Researcher: The target is cofilin from Naegleria gruberi: MLNCQFDDEIIQTYEEMRMGKGDHKELKFLVLKVEENSVLIDHDLTKLSTLEELTNQLPEKNTRFIIYHLDFEMPSQNTNSQVKEGSRTKMMFITWCPNETNVKEKFQVAAIVKTVKHKLTGLSTTIHCSNRNEIDEKSMIEKCLTFMK

The starting minibinder is: EEEEEDDDDYFERELRRLLQRMANRLFRLLLELEEEEEEEDEEQRIRRKKIRAIALYAMYIIQLFLDYLEARSR

Backbone model:
Amino acid sequence: MLNCQFDDEIIQTYEEMRMGKGDHKELKFLVLKVEENSVLIDHDLTKLSTLEELTNQLPEKNTRFIIYHLDFEMPSQNTNSQVKEGSRTKMMFITWCPNETNVKEKFQVAAIVKTVKHKLTGLSTTIHCSNRNEIDEKSMIEKCLTFMK
Amino acid sequence: EEEEEDDDDYFERELRRLLQRMANRLFRLLLELEEEEEEEDEEQRIRRKKIRAIALYAMYIIQLFLDYLEARSR
Repeated sequence: MLNCQFDDEIIQTYEEMRMGKGDHKELKFLVLKVEENSVLIDHDLTKLSTLEELTNQLPEKNTRFIIYHLDFEMPSQNTNSQVKEGSRTKMMFITWCPNETNVKEKFQVAAIVKTVKHKLTGLSTTIHCSNRNEIDEKSMIEKCLTFMK
Repeated sequence: EEEEEDDDDYFERELRRLLQRMANRLFRLLLELEEEEEEEDEEQRIRRKKIRAIALYAMYIIQLFLDYLEARSR
């Protein structure tokens, strides 16, 4: 059984973000880092305003977990009328692990990722990113649409 | 002016690169194994857990090897 310290602030912030209530109801992303078997909020990255800013500031050699509040409109298609149009909200779980991350850190992350996801109820979809161009709203939306079949 | 590299230094550098690439592939596999499938039966779940354990052990061995190479290079 892996022993991982999980800051209670994370759970409260995530729930406010997910439910659209409280001080963090407008939060677009929550960024987590792993330090010495503890999972902590990366406040410097979480305070950024746009996904583009976040992507540009992600570390070159360290991992992060990103919970992203993805909002999109269902695409209009020439199909039957049973498919409802409208807005969708998905809580995306993104693992940022660039290829230059040392193996010790990769091992630590791999050992805890299940525990992290288990503590964050209501996550929709996971993507794993090692390059900045992989963090892309269009790509995330397409993945969500594939799983909604 | 470039220094000549002996064969052992070149071999160790290429081995480190190979081990890093292997660790990257194992890490990606481990992340994918954490994704549950809706129609996964109990046999598939047990198999997935075994593969995960093997992959974690392999990463640990790679880390030990990389630590050994780092200590030798000094």

Modeller: All structures here, and all verdicts on whether binding rises, falls or holds, are computed rather than measured.

Researcher: The first trial changes the binder's R to T at position 52 and L to N at 66. R52 hydrogen-bonds to the target's A110 backbone, and L66 rests on the target's V103. Does this tend to improve or spoil binding?

Modeller: Neither, by prediction, so the starting design remains the template, our running best. T52 loses contact and N66 only grazes V103, suggesting that both original contacts are dispensable here.

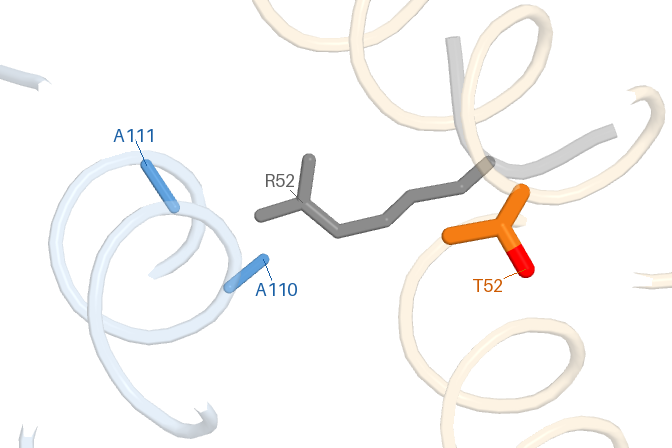
R to T at position 52 near target A110 and A111, with the old side chain gray, the new orange and target residues blue. The close-ups each come from a single predicted structure, whose polar contacts are dashed; the discussion ignores those that don't recur across predictions.

Researcher: Assess whether N to Y at position 24 with L to T at 56 damages binding. N24 hydrogen-bonds to target K106; L56 lies against target F107 and A110.

Modeller: It does; predicted binding suffers. No reliable bound arrangement emerges, so the cause is unclear.

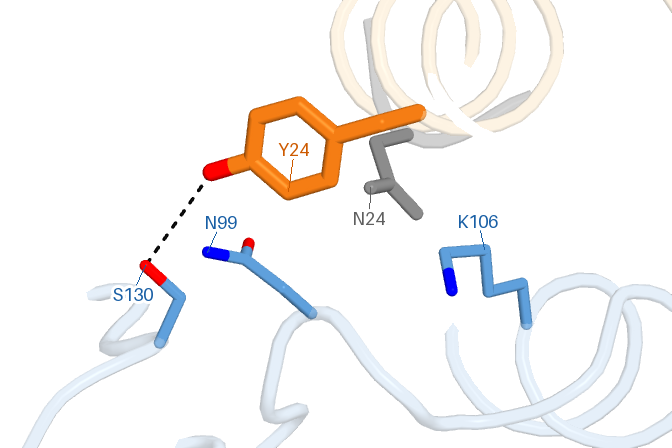
N to Y at position 24, with target N99, K106 and S130.

Researcher: I need a binder at least as good as the template. Does E to H at position 39, Q to E at 44 and Q to T at 63 clear that bar? Only Q63 engages the target, at V103 and K104.

Modeller: Yes, it is predicted to surpass it by far, and becomes the template. T63 sits against target K104 and F107, and binder D67 gains a salt bridge to K104. The shorter side chain may let this helix settle better, though the other mutations could contribute without touching the target.

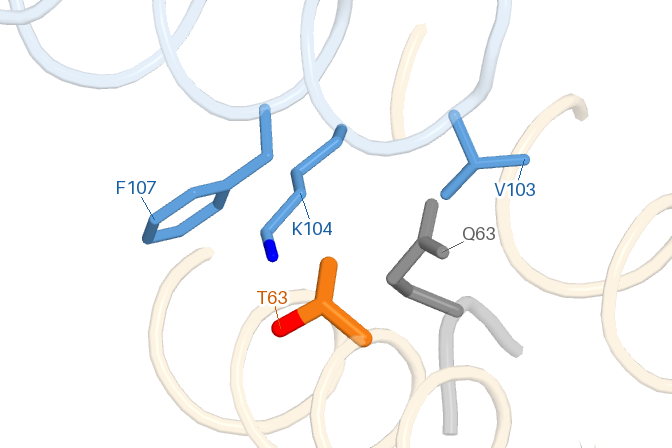
Q to T at position 63, with target V103, K104 and F107.

Researcher: Would L to I at position 30 with K to Q at 49 damage the interface? L30 touches target A110; K49 has no lasting partner.

Modeller: No, predicted binding benefits, and both carry forward. I30 keeps A110, Q49 hydrogen-bonds to target K114, and binder E36 gains target K117, T125 and T126. Removing a positive charge near K114 plausibly helps.

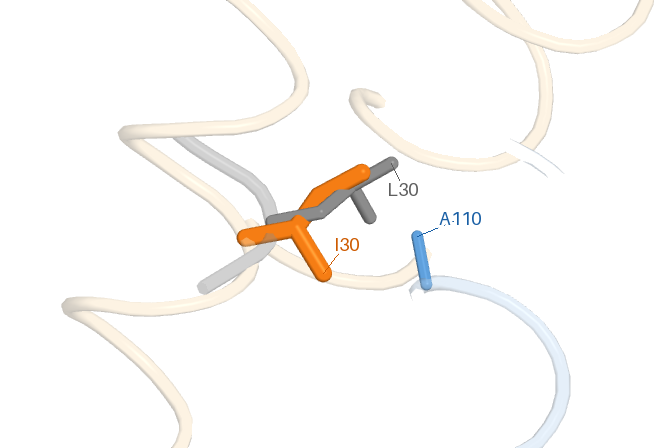
L to I at position 30, beside target A110.

Researcher: Do E to I at position 4 and L to T at 66 improve or spoil binding? E4 makes no contact; L66 meets target V103.

Modeller: Seemingly neither, in the predictions, so the template stays. I4 touches nothing and T66 just brushes V103, again suggesting that position 66 contributes little.

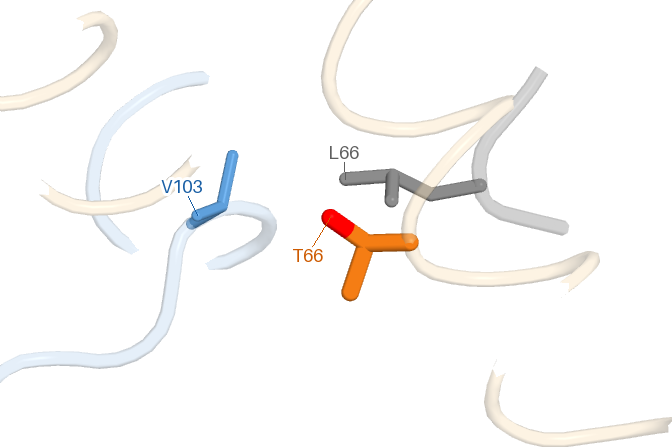
L to T at position 66, beside target V103.

Researcher: Assess E to L at position 38, Q to N at 49 and L to G at 56. E38 touches target F147, Q49 bonds to K114, and L56 covers F107, A110 and A111.

Modeller: Predicted binding suffers. L38 and N49 keep their partners, but G56 almost leaves the target. Glycine probably uncovers that hydrophobic patch and may loosen the helix.

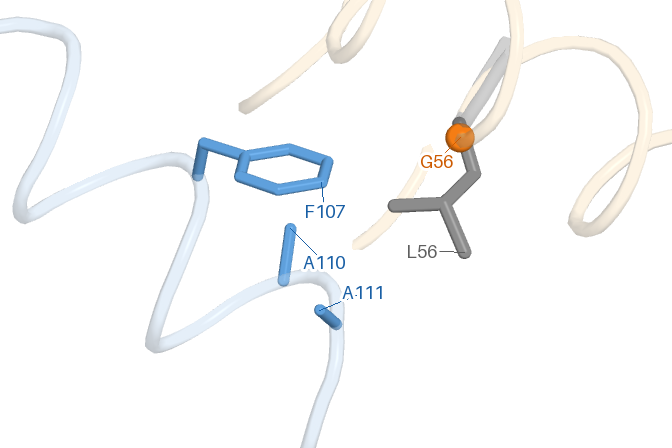
L to G at position 56, with target F107, A110 and A111.

Researcher: Does L to Y at position 31 with Q to Y at 49 clear the bar? L31 lies against target H128 and bonds to it through its backbone; Q49 bonds to target K114.

Modeller: No, it is predicted to fall far short. Y31 still touches H128, but both hydrogen bonds disappear. The rings may fit these sites poorly.

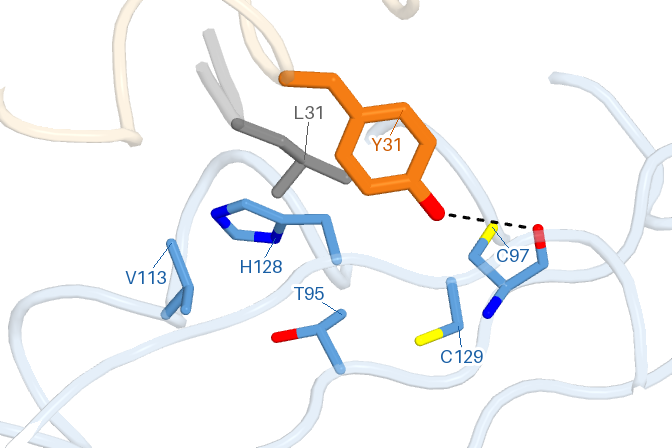
L to Y at position 31, with target T95, V113 and H128.

Researcher: Is the interface damaged by E to M at positions 34 and 35 with H to Y at 39? E34 forms a salt bridge with target K117, and E35 with K143; H39 is free.

Modeller: Yes, modelled binding suffers. The methionines still touch the target, but both bridges vanish and binder E36 loses contacts. This lysine-rich region probably prefers acidic partners.

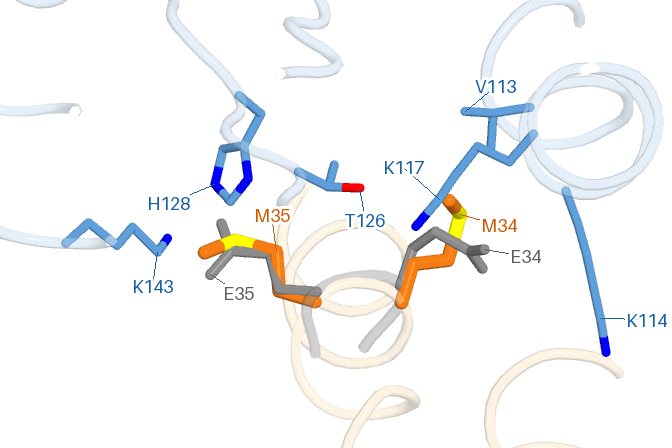
E to M at positions 34 and 35, with target K117, H128 and K143.

Researcher: Which way do E to D at position 34 and E to A at 37 move binding? E34 engages target V113, K114 and K117; E37 skims F147.

Modeller: Neither way, by prediction; the template stands. D34 hardly reaches those residues, A37 is free, and binder E36 loses its K117 bridge. Perhaps retaining negative charge matters more than individual bridges.

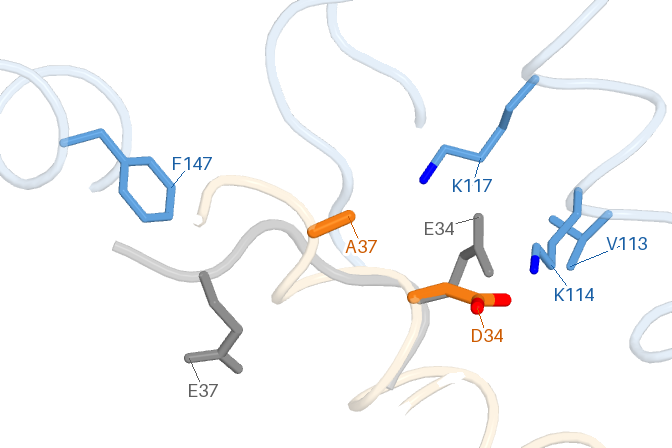
E to D at position 34 and E to A at 37, with target K114, K117 and F147.

Researcher: Assess L to K at position 31 with Y to N at 60. L31 meets target H128, and Y60 meets F107.

Modeller: Predicted binding suffers greatly. Both new residues keep those neighbors, but binder E34 loses target K114 and K117. Polar side chains probably suit these largely nonpolar spots badly.

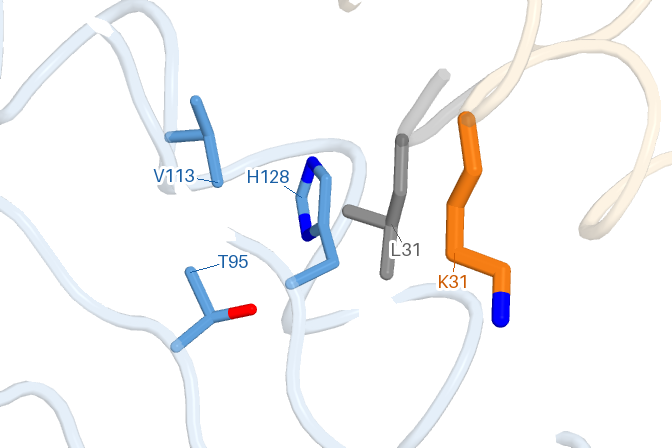
L to K at position 31, with target T95, V113 and H128.

Researcher: What about E to Q at position 34, E to M at 35, E to I at 36 and R to Q at 52? The glutamates pair with target K117 and K143, and R52 bonds to the A110 backbone. Does that match the template?

Modeller: No, the prediction falls far short. Those salt bridges disappear, and I36 and Q52 lose contact entirely. Stripping so much negative charge is the likely cost.

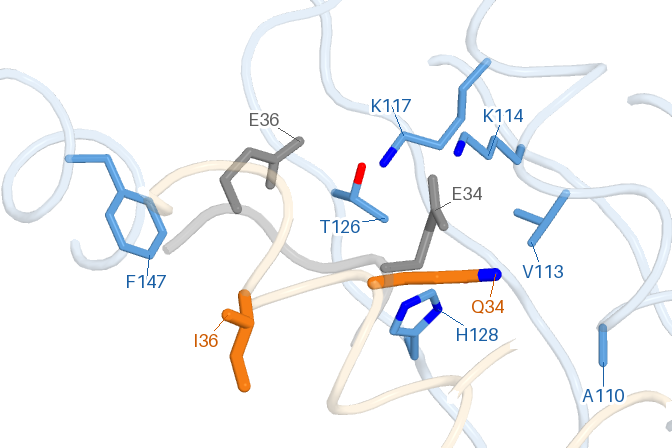
E to Q at position 34 and E to I at 36, with target K114, K117 and T126.

Researcher: Would L to I at position 31, E to S at 34, E to A at 35 and L to A at 56 do damage? They currently contact target H128, K117, K143 and F107, respectively.

Modeller: Yes, modelled binding suffers severely. I31 touches target V113 and H128, but the salt bridges go and A56 scarcely reaches F107. Lost charge and lost hydrophobic cover may both count.

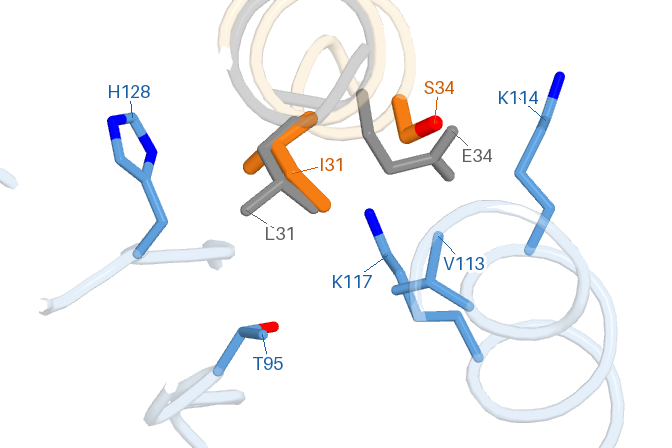
E to S at position 34 and L to I at 31, with target V113, K117 and H128.

Researcher: Do A to I at position 23 and E to Y at 36 improve or spoil binding? A23 touches target V103; E36 pairs with K117 and hydrogen-bonds to T126.

Modeller: They are predicted to spoil it badly. Y36 loses contact, although binder E38 takes over K117. I23 keeps V103 but might crowd it, so either mutation could be responsible.

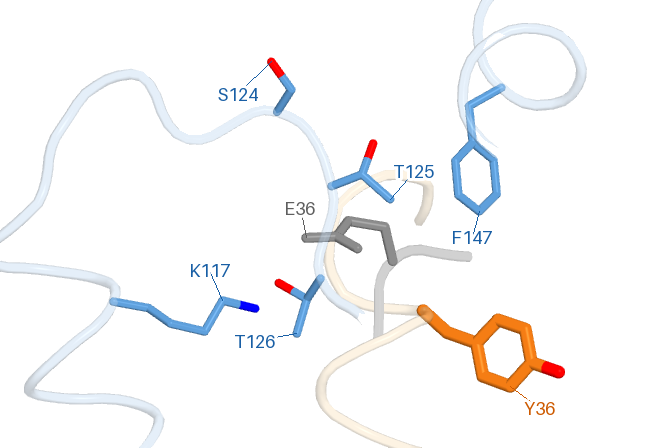
E to Y at position 36, with target K117, T125, T126 and F147.

Researcher: Assess F to A at position 27, E to D at 38 and A to I at 58. F27 spans target C97, K106, V109 and A110; E38 touches F147; A58 is free.

Modeller: Predicted binding suffers. A27 retains only K106, while D38 adds a salt bridge to target K149 and I58 stays free. Losing the ring may cost something in this combination, but nothing isolates it.

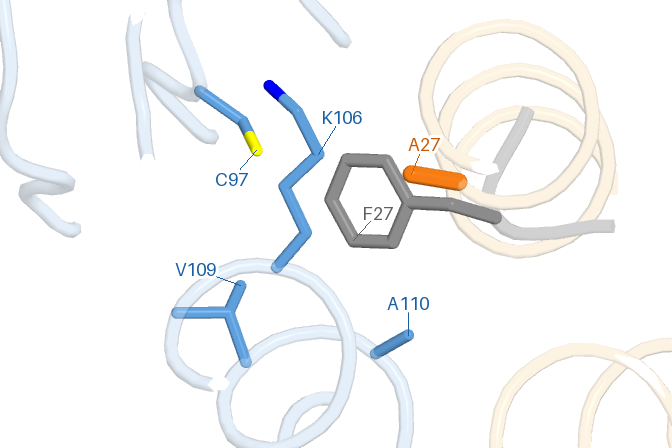
F to A at position 27, with target C97, K106, V109 and A110.

Researcher: Does F to M at position 27, E to S at 37 and Y to L at 60 clear the bar? F27 covers that same patch, E37 skims target F147, and Y60 meets F107.

Modeller: No, it is predicted to fall short. M27 and L60 keep the same partners and S37 has none, so the contacts explain little. Target F107 may prefer an aromatic neighbor at position 60.

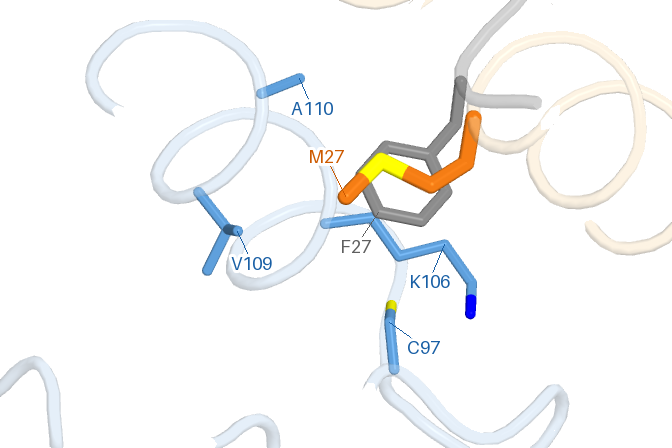
F to M at position 27, with target C97, K106, V109 and A110.

Researcher: Do R to L at position 28, E to Q at 35 and L to A at 66 damage the interface? R28 grazes target N99, E35 pairs with K143, and L66 touches V103.

Modeller: No, predicted binding holds, and the template is unchanged. L28 reaches target H128, Q35 bonds to the T126 backbone, and A66 nearly leaves V103. The new contacts may offset the lost bridge.

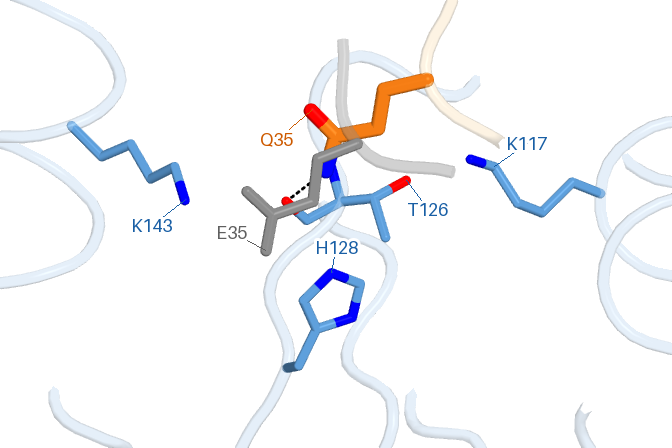
E to Q at position 35, with target T126, H128 and K143.

Researcher: Do E to W at position 32 and L to F at 56 help or hurt? E32 is free; L56 covers target F107, A110 and A111.

Modeller: The prediction shows neither, so the template stays. W32 makes no contact and F56 covers the same patch, which apparently accepts either large hydrophobic residue.

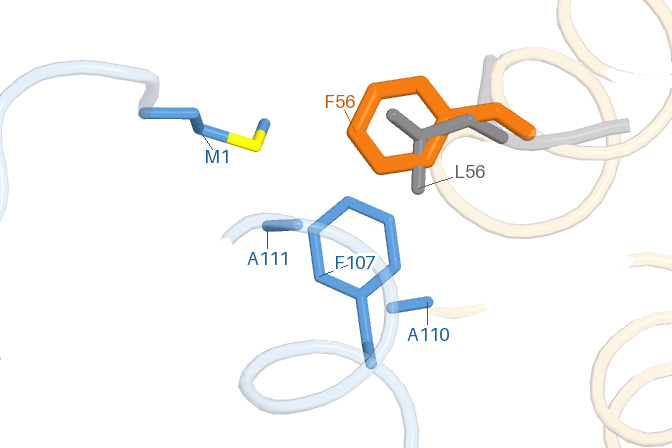
L to F at position 56, with target F107, A110 and A111.

Researcher: Assess Q to E at position 20, N to S at 24, F to A at 27 and M to L at 59. Q20 touches target V103, N24 bonds to K106, F27 spans C97, K106, V109 and A110, and M59 meets K106 and F107.

Modeller: Predicted binding improves, giving a new template. E20 and S24 keep their partners, A27 retains K106, and L59 retains F107. Binder L31 gains target C97, and binder R28 gains S130 and E134. Smaller residues may let the helix settle differently, but A27 also appeared in a weaker design, so its value seems to depend on context.

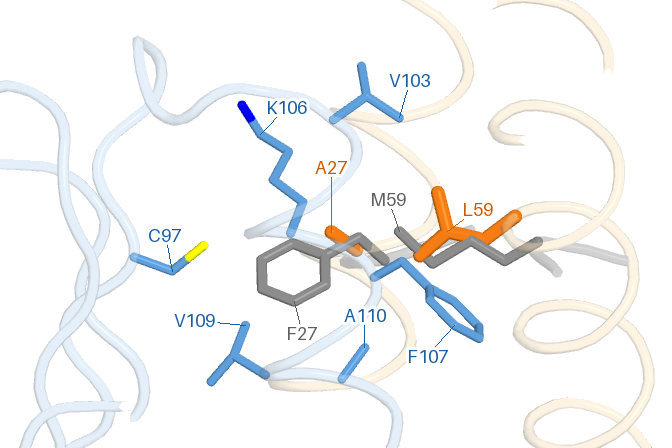
M to L at position 59 and F to A at 27, with target C97, K106 and F107.

Researcher: Does E to D at position 34, E to N at 37, L to A at 56 and Y to L at 60 clear the bar? E34 pairs with target K114 and K117, E37 skims F147, and L56 and Y60 flank F107.

Modeller: No, it is predicted to fall far short. D34 loses its salt bridges, N37 is free, and A56 hardly reaches F107, though L60 still does. Since D34 was tolerated earlier, thinner cover around F107 is the likelier cause.

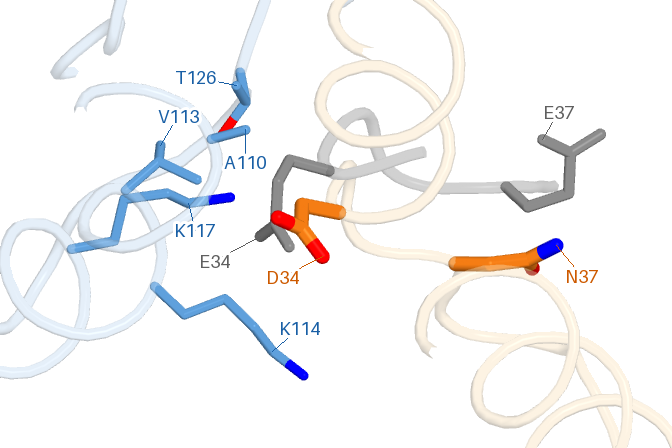
E to D at position 34 and E to N at 37, with target K114, K117 and T126.

Researcher: Which design is best overall?

Modeller: The template carrying E20, S24, A27, I30, H39, E44, Q49, L59 and T63, which is predicted to bind far better than the start: EEEEEDDDDYFERELRRLLERMASRLARLILELEEEEEHEDEEERIRRQKIRAIALYALYIITLFLDYLEARSR

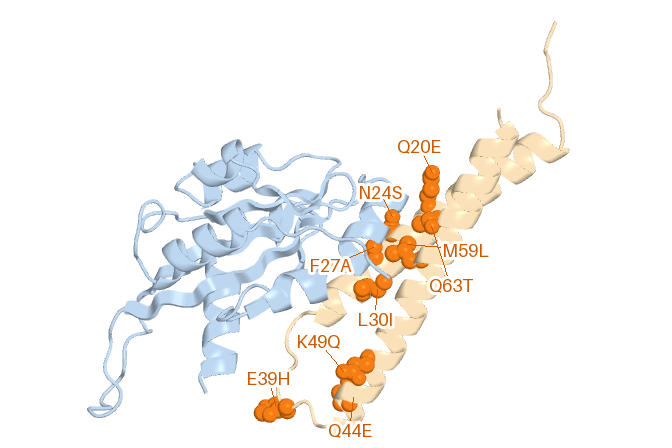
The final complex, target pale blue and binder pale orange, with side chains that differ from the start as orange spheres.

Researcher: What does this target want from a binder?

Modeller: The predictions favor hydrophobic cover beside an acidic loop, though mutations always came in groups, so individual roles are inferred. Over target F107, A110 and A111, they favor L or F at binder position 56, with Y60 and T63 alongside. They favor binder L31 against target C97, V113 and H128, and acidic residues at 34 and 36 facing the target's K114 and K117. Binder D67 pairs with target K104, and R28 with E134. Position 66 is tolerant, and a small residue at 27 can work alongside S24, E20 and L59. They argue against shrinking position 56, replacing L31 or Y60, and stripping the negative charge from positions 34 to 36.